# Fitting a nanobody to glucose-inhibited division protein B

How does a small binder grip a surface that is part oily and part charged? This site on glucose-inhibited division protein B from Thioalkalivibrio mixes aromatic rings with acidic and basic side chains, across strands and loops. Covering the rings sheds water favorably, but burying a charge without a partner is costly.

The target sequence: MQLGEKIVLKGINAVWLGLAMTALLVACGGERVSPVTLEQLAASAPAFNGELVETEGVVNRFDDPEHYWLEDDAINRVAVKPGSAVRDHLGENLRVVGRFSYHPEEGRRIEIDAAATAALRASP

The starting nanobody: EVQLVESGGGVVQPGGSLRLSCVASRIGYILYEVAWYRQTPGNQRDWLATIDRGSNTEYADSVKGRFTVSRDNAKNTVYLQMNSLRPEDTALYYCRDLLPDYWGQGTLVTVSS

Computed backbone of the complex, before any changes:
Amino acid sequence: MQLGEKIVLKGINAVWLGLAMTALLVACGGERVSPVTLEQLAASAPAFNGELVETEGVVNRFDDPEHYWLEDDAINRVAVKPGSAVRDHLGENLRVVGRFSYHPEEGRRIEIDAAATAALRASP
Amino acid sequence: EVQLVESGGGVVQPGGSLRLSCVASRIGYILYEVAWYRQTPGNQRDWLATIDRGSNTEYADSVKGRFTVSRDNAKNTVYLQMNSLRPEDTALYYCRDLLPDYWGQGTLVTVSS
Repeated sequence: MQLGEKIVLKGINAVWLGLAMTALLVACGGERVSPVTLEQLAASAPAFNGELVETEGVVNRFDDPEHYWLEDDAINRVAVKPGSAVRDHLGENLRVVGRFSYHPEEGRRIEIDAAATAALRASP
Repeated sequence: EVQLVESGGGVVQPGGSLRLSCVASRIGYILYEVAWYRQTPGNQRDWLATIDRGSNTEYADSVKGRFTVSRDNAKNTVYLQMNSLRPEDTALYYCRDLLPDYWGQGTLVTVSS
């Protein structure tokens, strides 16, 4: 007969510790940058409202009026501004850093931090 | 190139109910995150309700408890169920897909005279 008390906790703790340590290694200028997916922003937008995030997706544009968004292959979307930060990357998968906001009237939006985004792209 | 199309507007008496529908003009376009607005003459559009792709909903205080937004993804349709209608609900009602920001042309709801 085996003692059951030593089996239950190993797998779960290791997975969560790994994720937490990875997230803590992404920091910029004294403000924490949260690396997130578009799926996370779609599922849990209120949790990230007002945070500085790092995310990625394919750059899309609409012309009337002109505006841009990032999209993943599951059609999770976040609007991005200013358009000048992404215009040259239309159709490309782009990593960005910016301030995330969510309102039910306005949806999901990132105000891109151009300097932080440029620094991210220069990083190996 | 894509417009949303509202339907189901009409004349109803106070206390009545009406269901509005919102669809896309282009076959194959999938509604993303849809919000309902209304506008009376001389005023800005007022936000009423939003439903996301996962069917999570938010409501303006002015309609909470009376209006319900819902979606049927198999039909690619979003609905606004309006109950306990009042004369002040008389307005032009619009749906909007928040990204890439497509609007409908509106459907008129008139609550009795």

All structures and binding outcomes here are computational predictions, not experimental measurements. Numbering runs sequentially along each chain, without an antibody scheme. Each mutant is built on and compared with the template, the best design so far.

## Y32T, D52Q and L98E

What happens when all three binding loops change together? The binder's Tyr32 lies against target Arg77 and hydrogen-bonds to its backbone, Asp52 forms a salt bridge with target Arg108, and Leu98 rests on target Glu105.

The mutant ranks far lower, with no reliable docking. Lost charge pairing or a new acid beside Glu105 could contribute, but the effects cannot be separated.

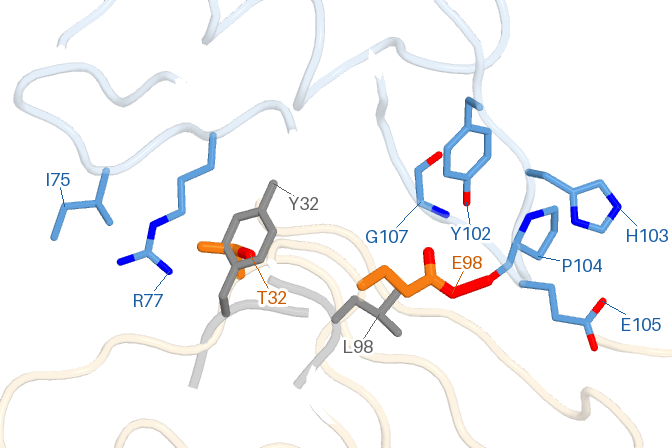
L98E and Y32T near target Glu105 and Arg77, with old side chains gray, new ones orange and target residues blue. In every panel, a dashed line is a polar contact in that particular model; the text goes by what most predictions agree on, which may be fewer bonds.

## I30L

Does side-chain branching matter at the binder's Ile30, a CDR1 residue without steady target contact?

The ranking is essentially unchanged, and the template stays. Leu30 only grazes target Ile75, probably too lightly to matter.

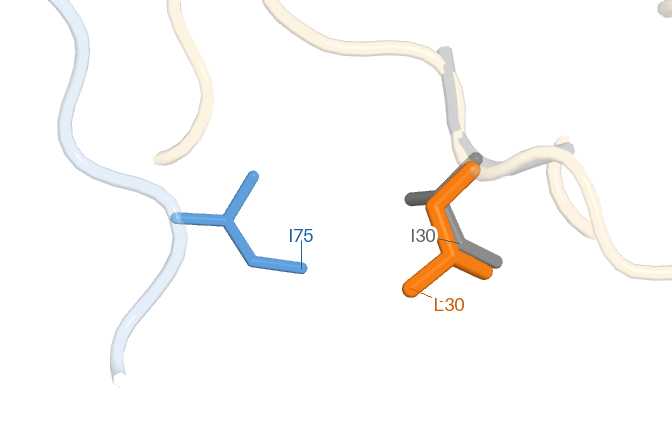
I30L beside target Ile75.

## E58V

Can valine replace the binder's Glu58, which leans on target Pro104 from CDR2?

The calculation has no real preference, so Glu58 remains. Valine keeps the contact, and binder Arg53 settles against target Ile75. A proline ring offers nonpolar surface, so the acid is probably dispensable.

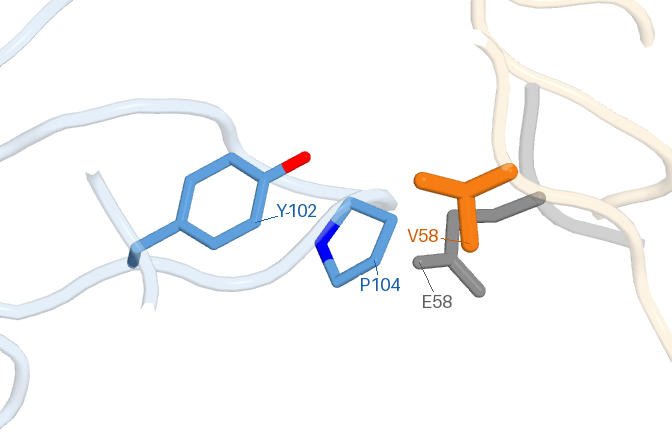
E58V near target Pro104 and Tyr102.

## Y32F, E33G and R53Y

What comes of new side chains at two CDR1 positions and one in CDR2? The binder's Tyr32 contacts target Arg77, Glu33 pairs with target Arg108, and Arg53 brushes target Ile75.

This mutant ranks lower and has no dependable pose. Glycine cannot form the salt bridge, though any of the mutations might be responsible.

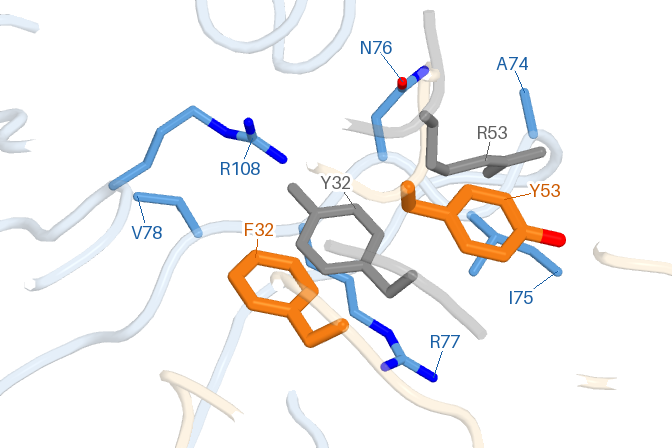
Y32F and R53Y near target Arg77 and Ile75.

## L98F, P100F and Y102L

How does CDR3 respond to rearranged bulk? Its Leu98 touches target Glu105, and its Tyr102 meets target Phe62. Between them, Pro100 covers target Phe62 and Trp69 and makes a backbone hydrogen bond to His67.

The calculation strongly disfavors the combination and cannot place it with confidence. The added rings may crowd the loop, although none is tested alone.

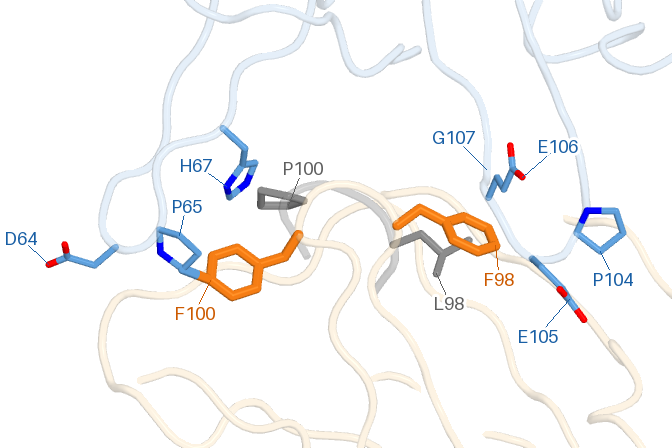
L98F and P100F near target Glu105 and His67.

## D52W

Could a broad aromatic ring stand in for the binder's Asp52, the partner of target Arg108?

The mutant ranks lower, and its docking is uncertain. Tryptophan can stack against arginine, but here that apparently fails to replace a compact negative charge.

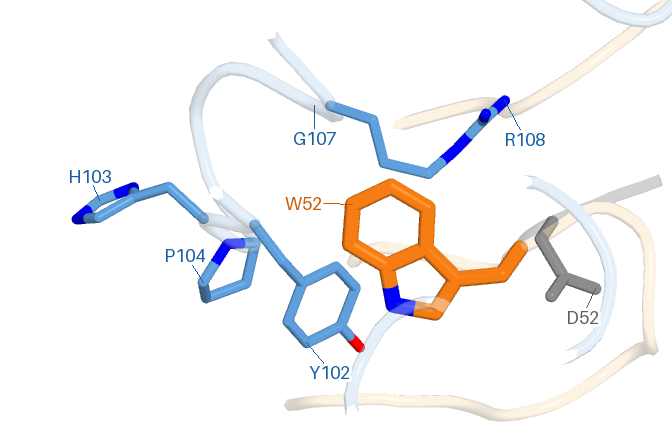
D52W near target Arg108 and Tyr102.

## T50V, R96N and Y102Q

What if the polar groups are redistributed? The binder's Thr50 and Arg96 hydrogen-bond to the backbone of target Pro104 and Glu105, respectively, while its Tyr102 touches target Phe62.

The set is disfavored, and no trustworthy pose emerges. Valine lacks threonine's hydroxyl and asparagine lacks arginine's reach, so lost hydrogen bonds are a plausible cause.

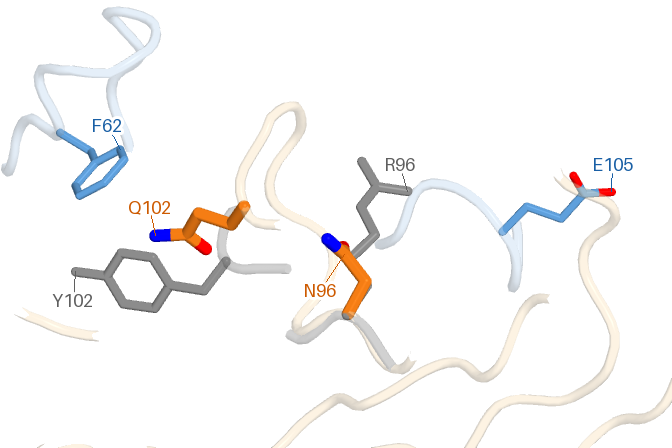
Y102Q and R96N, overlaid on the template's pose, near target Phe62 and Glu105.

## E33L, T50L and R53L

Can leucines do the work of polar residues? The binder's Glu33 pairs with target Arg108, Thr50 bonds to the backbone of target Pro104, and Arg53 sits loosely near target Ile75.

The mutant falls far lower in rank, without a settled binding position. Leucine offers neither charge nor side-chain hydrogen bonding, which may leave target groups unsatisfied.

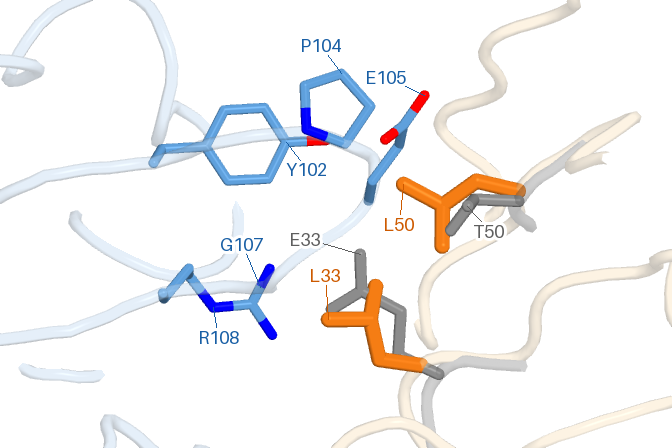
E33L and T50L near target Arg108 and Pro104.

## D101E

What does an extra methylene do for the binder's Asp101, which rests against target His67 from CDR3?

The mutant ranks higher and becomes the template. A backbone hydrogen bond to His67 now involves Glu101, while the one from Pro100 disappears. The longer acid may let the loop sit more comfortably, though the exchange alone does not explain the gain.

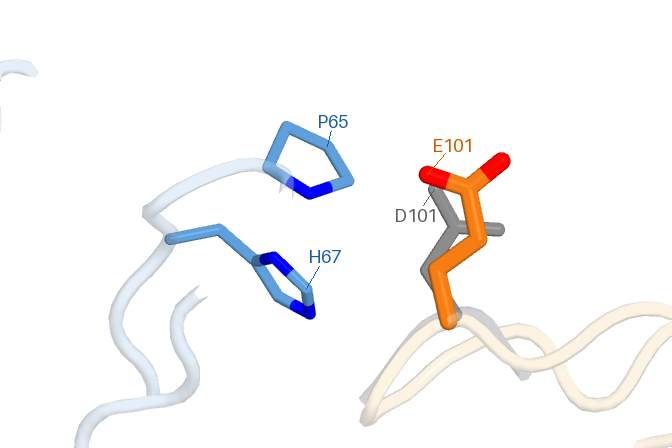
D101E near target His67 and Pro65.

## Y102M

Does target Phe62 need an aromatic neighbor like the binder's Tyr102, or will methionine serve?

The calculation favors methionine, which joins Glu101 in the template. Met102 keeps the Phe62 contact, and binder Arg53 now lies against target Ile75. A flexible nonpolar chain may follow the ring more easily in this loop arrangement.

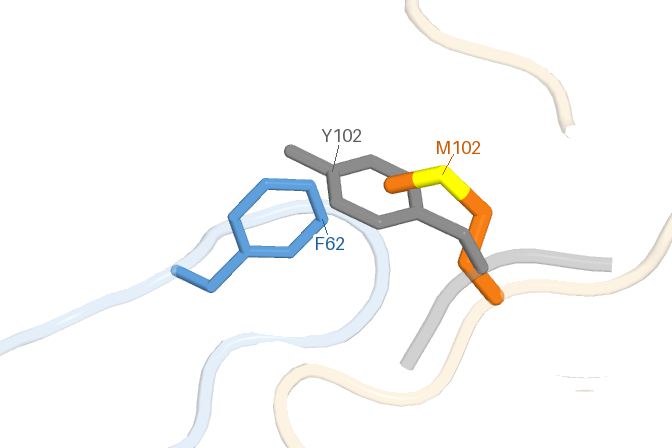
Y102M beside target Phe62.

## Y32G, E58D and L98I

How do two shorter side chains and a rebranched one fare? The binder's Tyr32 engages target Arg77, Glu58 touches target Pro104, and Leu98 meets target Glu105.

They rank much lower, with no credible docking. Glycine removes the whole tyrosine ring and may loosen CDR1, but the other mutations could share the blame.

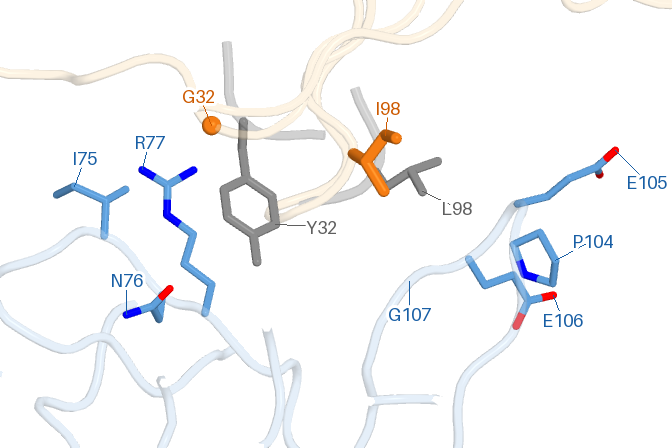
Y32G and L98I near target Arg77 and Glu105.

## E58V on the current template

With CDR3 altered, what does valine do in place of the binder's Glu58, still against target Pro104?

Again the ranking hardly moves, and the mutation is not kept. Val58 preserves the contact, supporting the idea that this position mainly supplies packing.

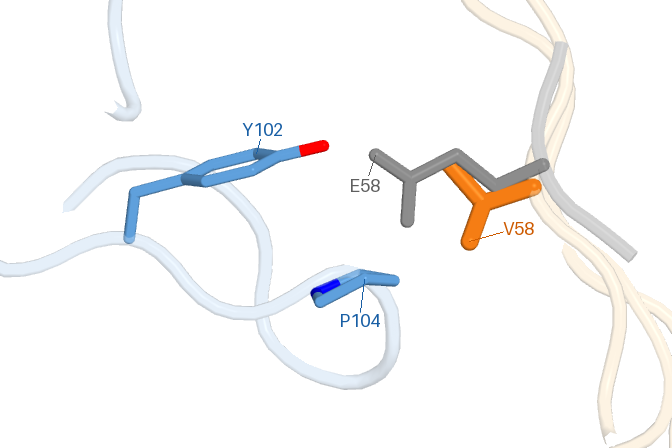
E58V beside target Pro104 and Tyr102.

## L99Q

Can a polar chain of similar size replace the binder's Leu99? This CDR3 residue nestles among target Trp69, Arg77, Val78 and Ala79, with a backbone hydrogen bond to Arg77.

Glutamine is heavily disfavored, and the pose becomes unreliable. This single mutation points to a hydrophobic anchor: an amide would probably give up water here without finding adequate partners.

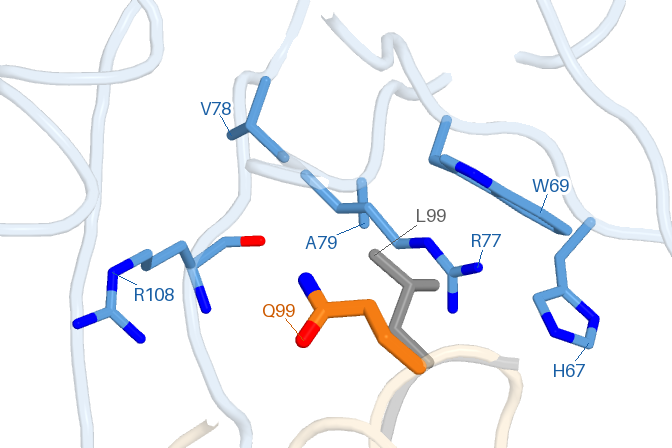
L99Q, overlaid on the template's pose, among target Trp69, Arg77, Val78 and Ala79.

## D52E

What happens if the binder's Asp52, paired with target Arg108, keeps its charge but grows longer?

The mutant ranks lower, even though Glu52 retains the salt bridge and adds a hydrogen bond to the target's Tyr102. The contacts do not explain the drop; perhaps the longer chain must strain to fit.

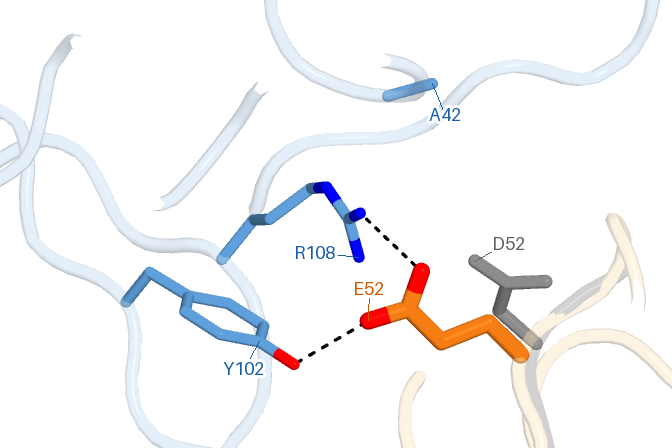
D52E near target Arg108, Tyr102 and Ala42.

## I30L, P100T and M102Y

What follows from replacing the CDR3 proline, restoring tyrosine and revisiting CDR1? The binder's Ile30 has no steady partner, Pro100 covers target Phe62 and Trp69, and Met102 also touches Phe62.

This mutant ranks far higher, and all three mutations enter the template. Thr100 keeps Trp69 and makes a backbone hydrogen bond to target His67. Binder Tyr102 now meets target Asp64, and Leu30 skims target Arg77. The binder's Val2 and Arg26 take over on Phe62, with Arg26 also forming a salt bridge to target Asp63.

Hydrogen bonds involving backbone are lost at binder Arg96, Leu99 and Glu101. Removing proline's constraint may let the interface resettle and widen, but no single mutation can take the credit.

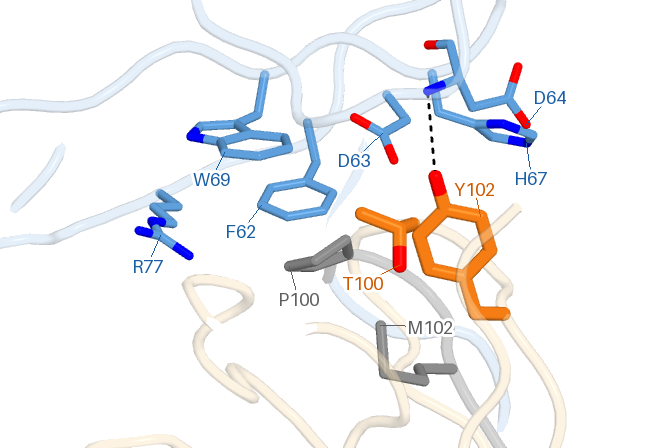
P100T and M102Y near target Phe62, Asp64, His67 and Trp69.

## D52T, E58V and T100L

Can less polar residues serve in CDR2 and CDR3? The binder's Asp52 pairs with target Arg108, Glu58 touches target Pro104, and Thr100 engages target His67 and Trp69.

The calculation strongly disfavors them. Thr52 and Val58 have no steady contacts, and binder Arg26 loses its bridge to target Asp63. Leu100 keeps the His67 hydrogen bond but lies against His67 and Phe62 instead of Trp69.

Binder Leu30 gains a backbone hydrogen bond to target Arg77, and binder Tyr102 touches target Pro65, evidently without compensating. Since E58V alone is neutral on earlier templates, the other two mutations are likelier causes.

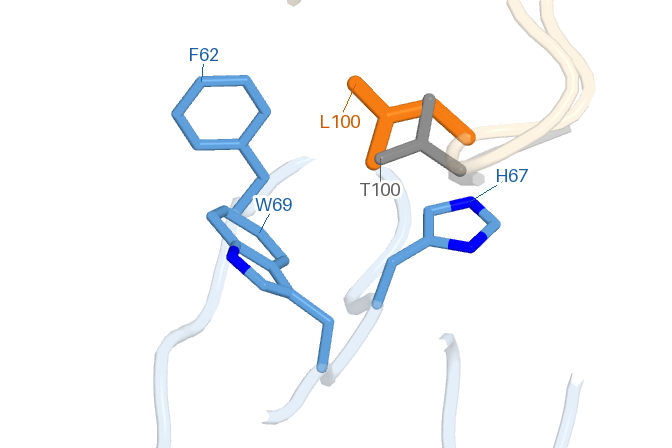
T100L near target Phe62, His67 and Trp69.

## L98V, L99F and E101P

How does CDR3 take to new shapes? Its Leu98 lies along target Glu105, Glu106 and Gly107, and Leu99 occupies the patch by target Trp69. In this template, Glu101 touches target His67 and forms salt bridges with Lys81 and Arg109.

The mutant ranks much lower and lacks a convincing pose. Phenylalanine may overfill the patch, while proline removes a charge and restricts the backbone.

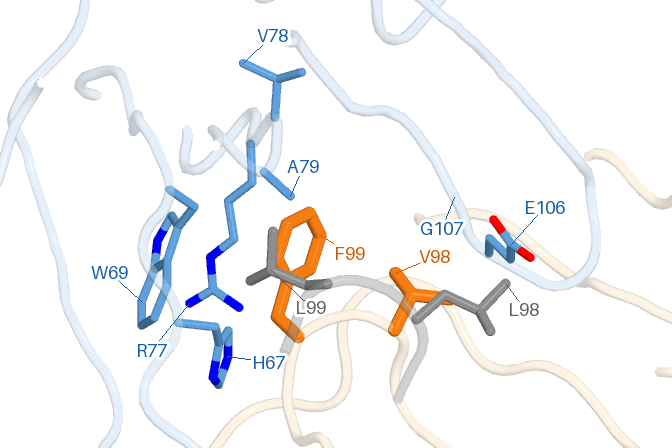
L99F and L98V near target Trp69, Val78 and Glu106.

## G54N

Is there anything for a side chain to reach from the binder's Gly54, a CDR2 position without steady target contact?

The ranking stays about level, and glycine is retained. Asn54 finds no lasting partner either, probably because it sits outside the interface.

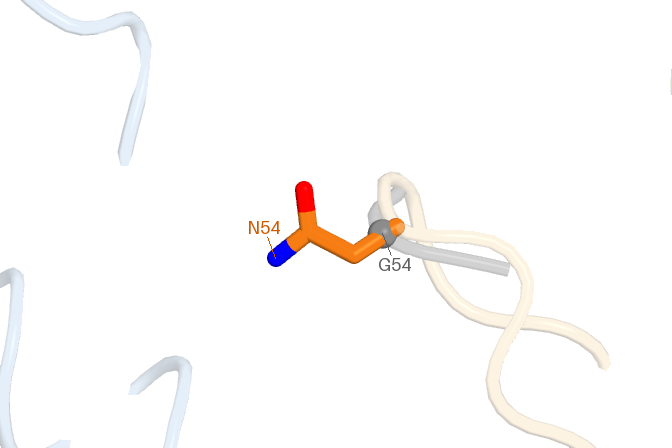
G54N, with no target residue close enough to draw.

## L98S, E101W and Y102H

What if CDR3 exchanges its leucine, acid and tyrosine for different chemistry? The binder's Leu98 lines the target's Glu105 loop, Glu101 pairs with target Lys81 and Arg109, and Tyr102 rests on target Asp64.

The combination is strongly disfavored, with its placement unresolved. Reduced packing and lost salt bridges are reasonable, though unseparated, explanations.

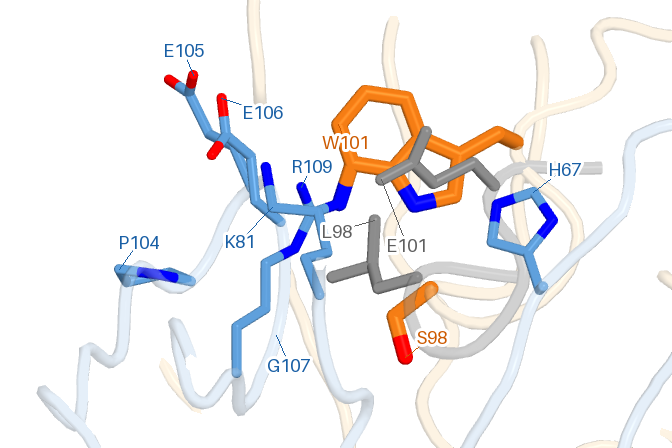
E101W and L98S near target Lys81, Arg109 and Glu105.

## What this target wants from a binder

The best design carries I30L, P100T and D101E, with position 102 back to tyrosine. It ranks far higher than the starting nanobody, and its interface is predicted with confidence.

Its sequence: EVQLVESGGGVVQPGGSLRLSCVASRIGYLLYEVAWYRQTPGNQRDWLATIDRGSNTEYADSVKGRFTVSRDNAKNTVYLQMNSLRPEDTALYYCRDLLTEYWGQGTLVTVSS

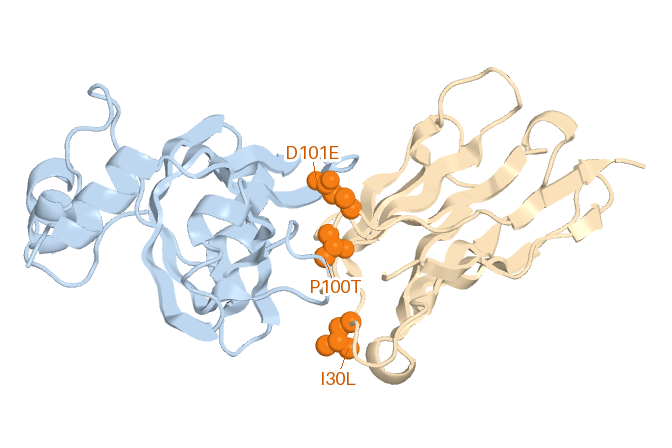
The final complex, target pale blue and binder pale orange, with side chains that differ from the start as orange spheres.

The predictions favor a hydrophobic anchor with well-placed charges around it. Binder Leu99 belongs against target Trp69, Arg77, Val78 and Ala79. A short acid at binder position 52 suits target Arg108, alongside Glu33, while the longer Glu101 reaches target Lys81 and Arg109.

The favored model also keeps the binder's Tyr32 on target Arg77. Binder Tyr37 and Thr50 supply hydroxyls to the backbone of the target's Pro104–Glu105 loop, with Trp47 and Leu98 packing alongside. Thr100 and Tyr102 accompany an arrangement in which binder Val2, Arg26 and Tyr29 surround target Phe62. These assignments are less certain, resting on modelled contacts and combined mutations.

Binder positions 30, 54 and 58 tolerate the single substitutions tried. The calculations argue against a polar amide at 99, a longer or bulkier residue at 52, and combinations that strip away the acids facing the target's basic side chains.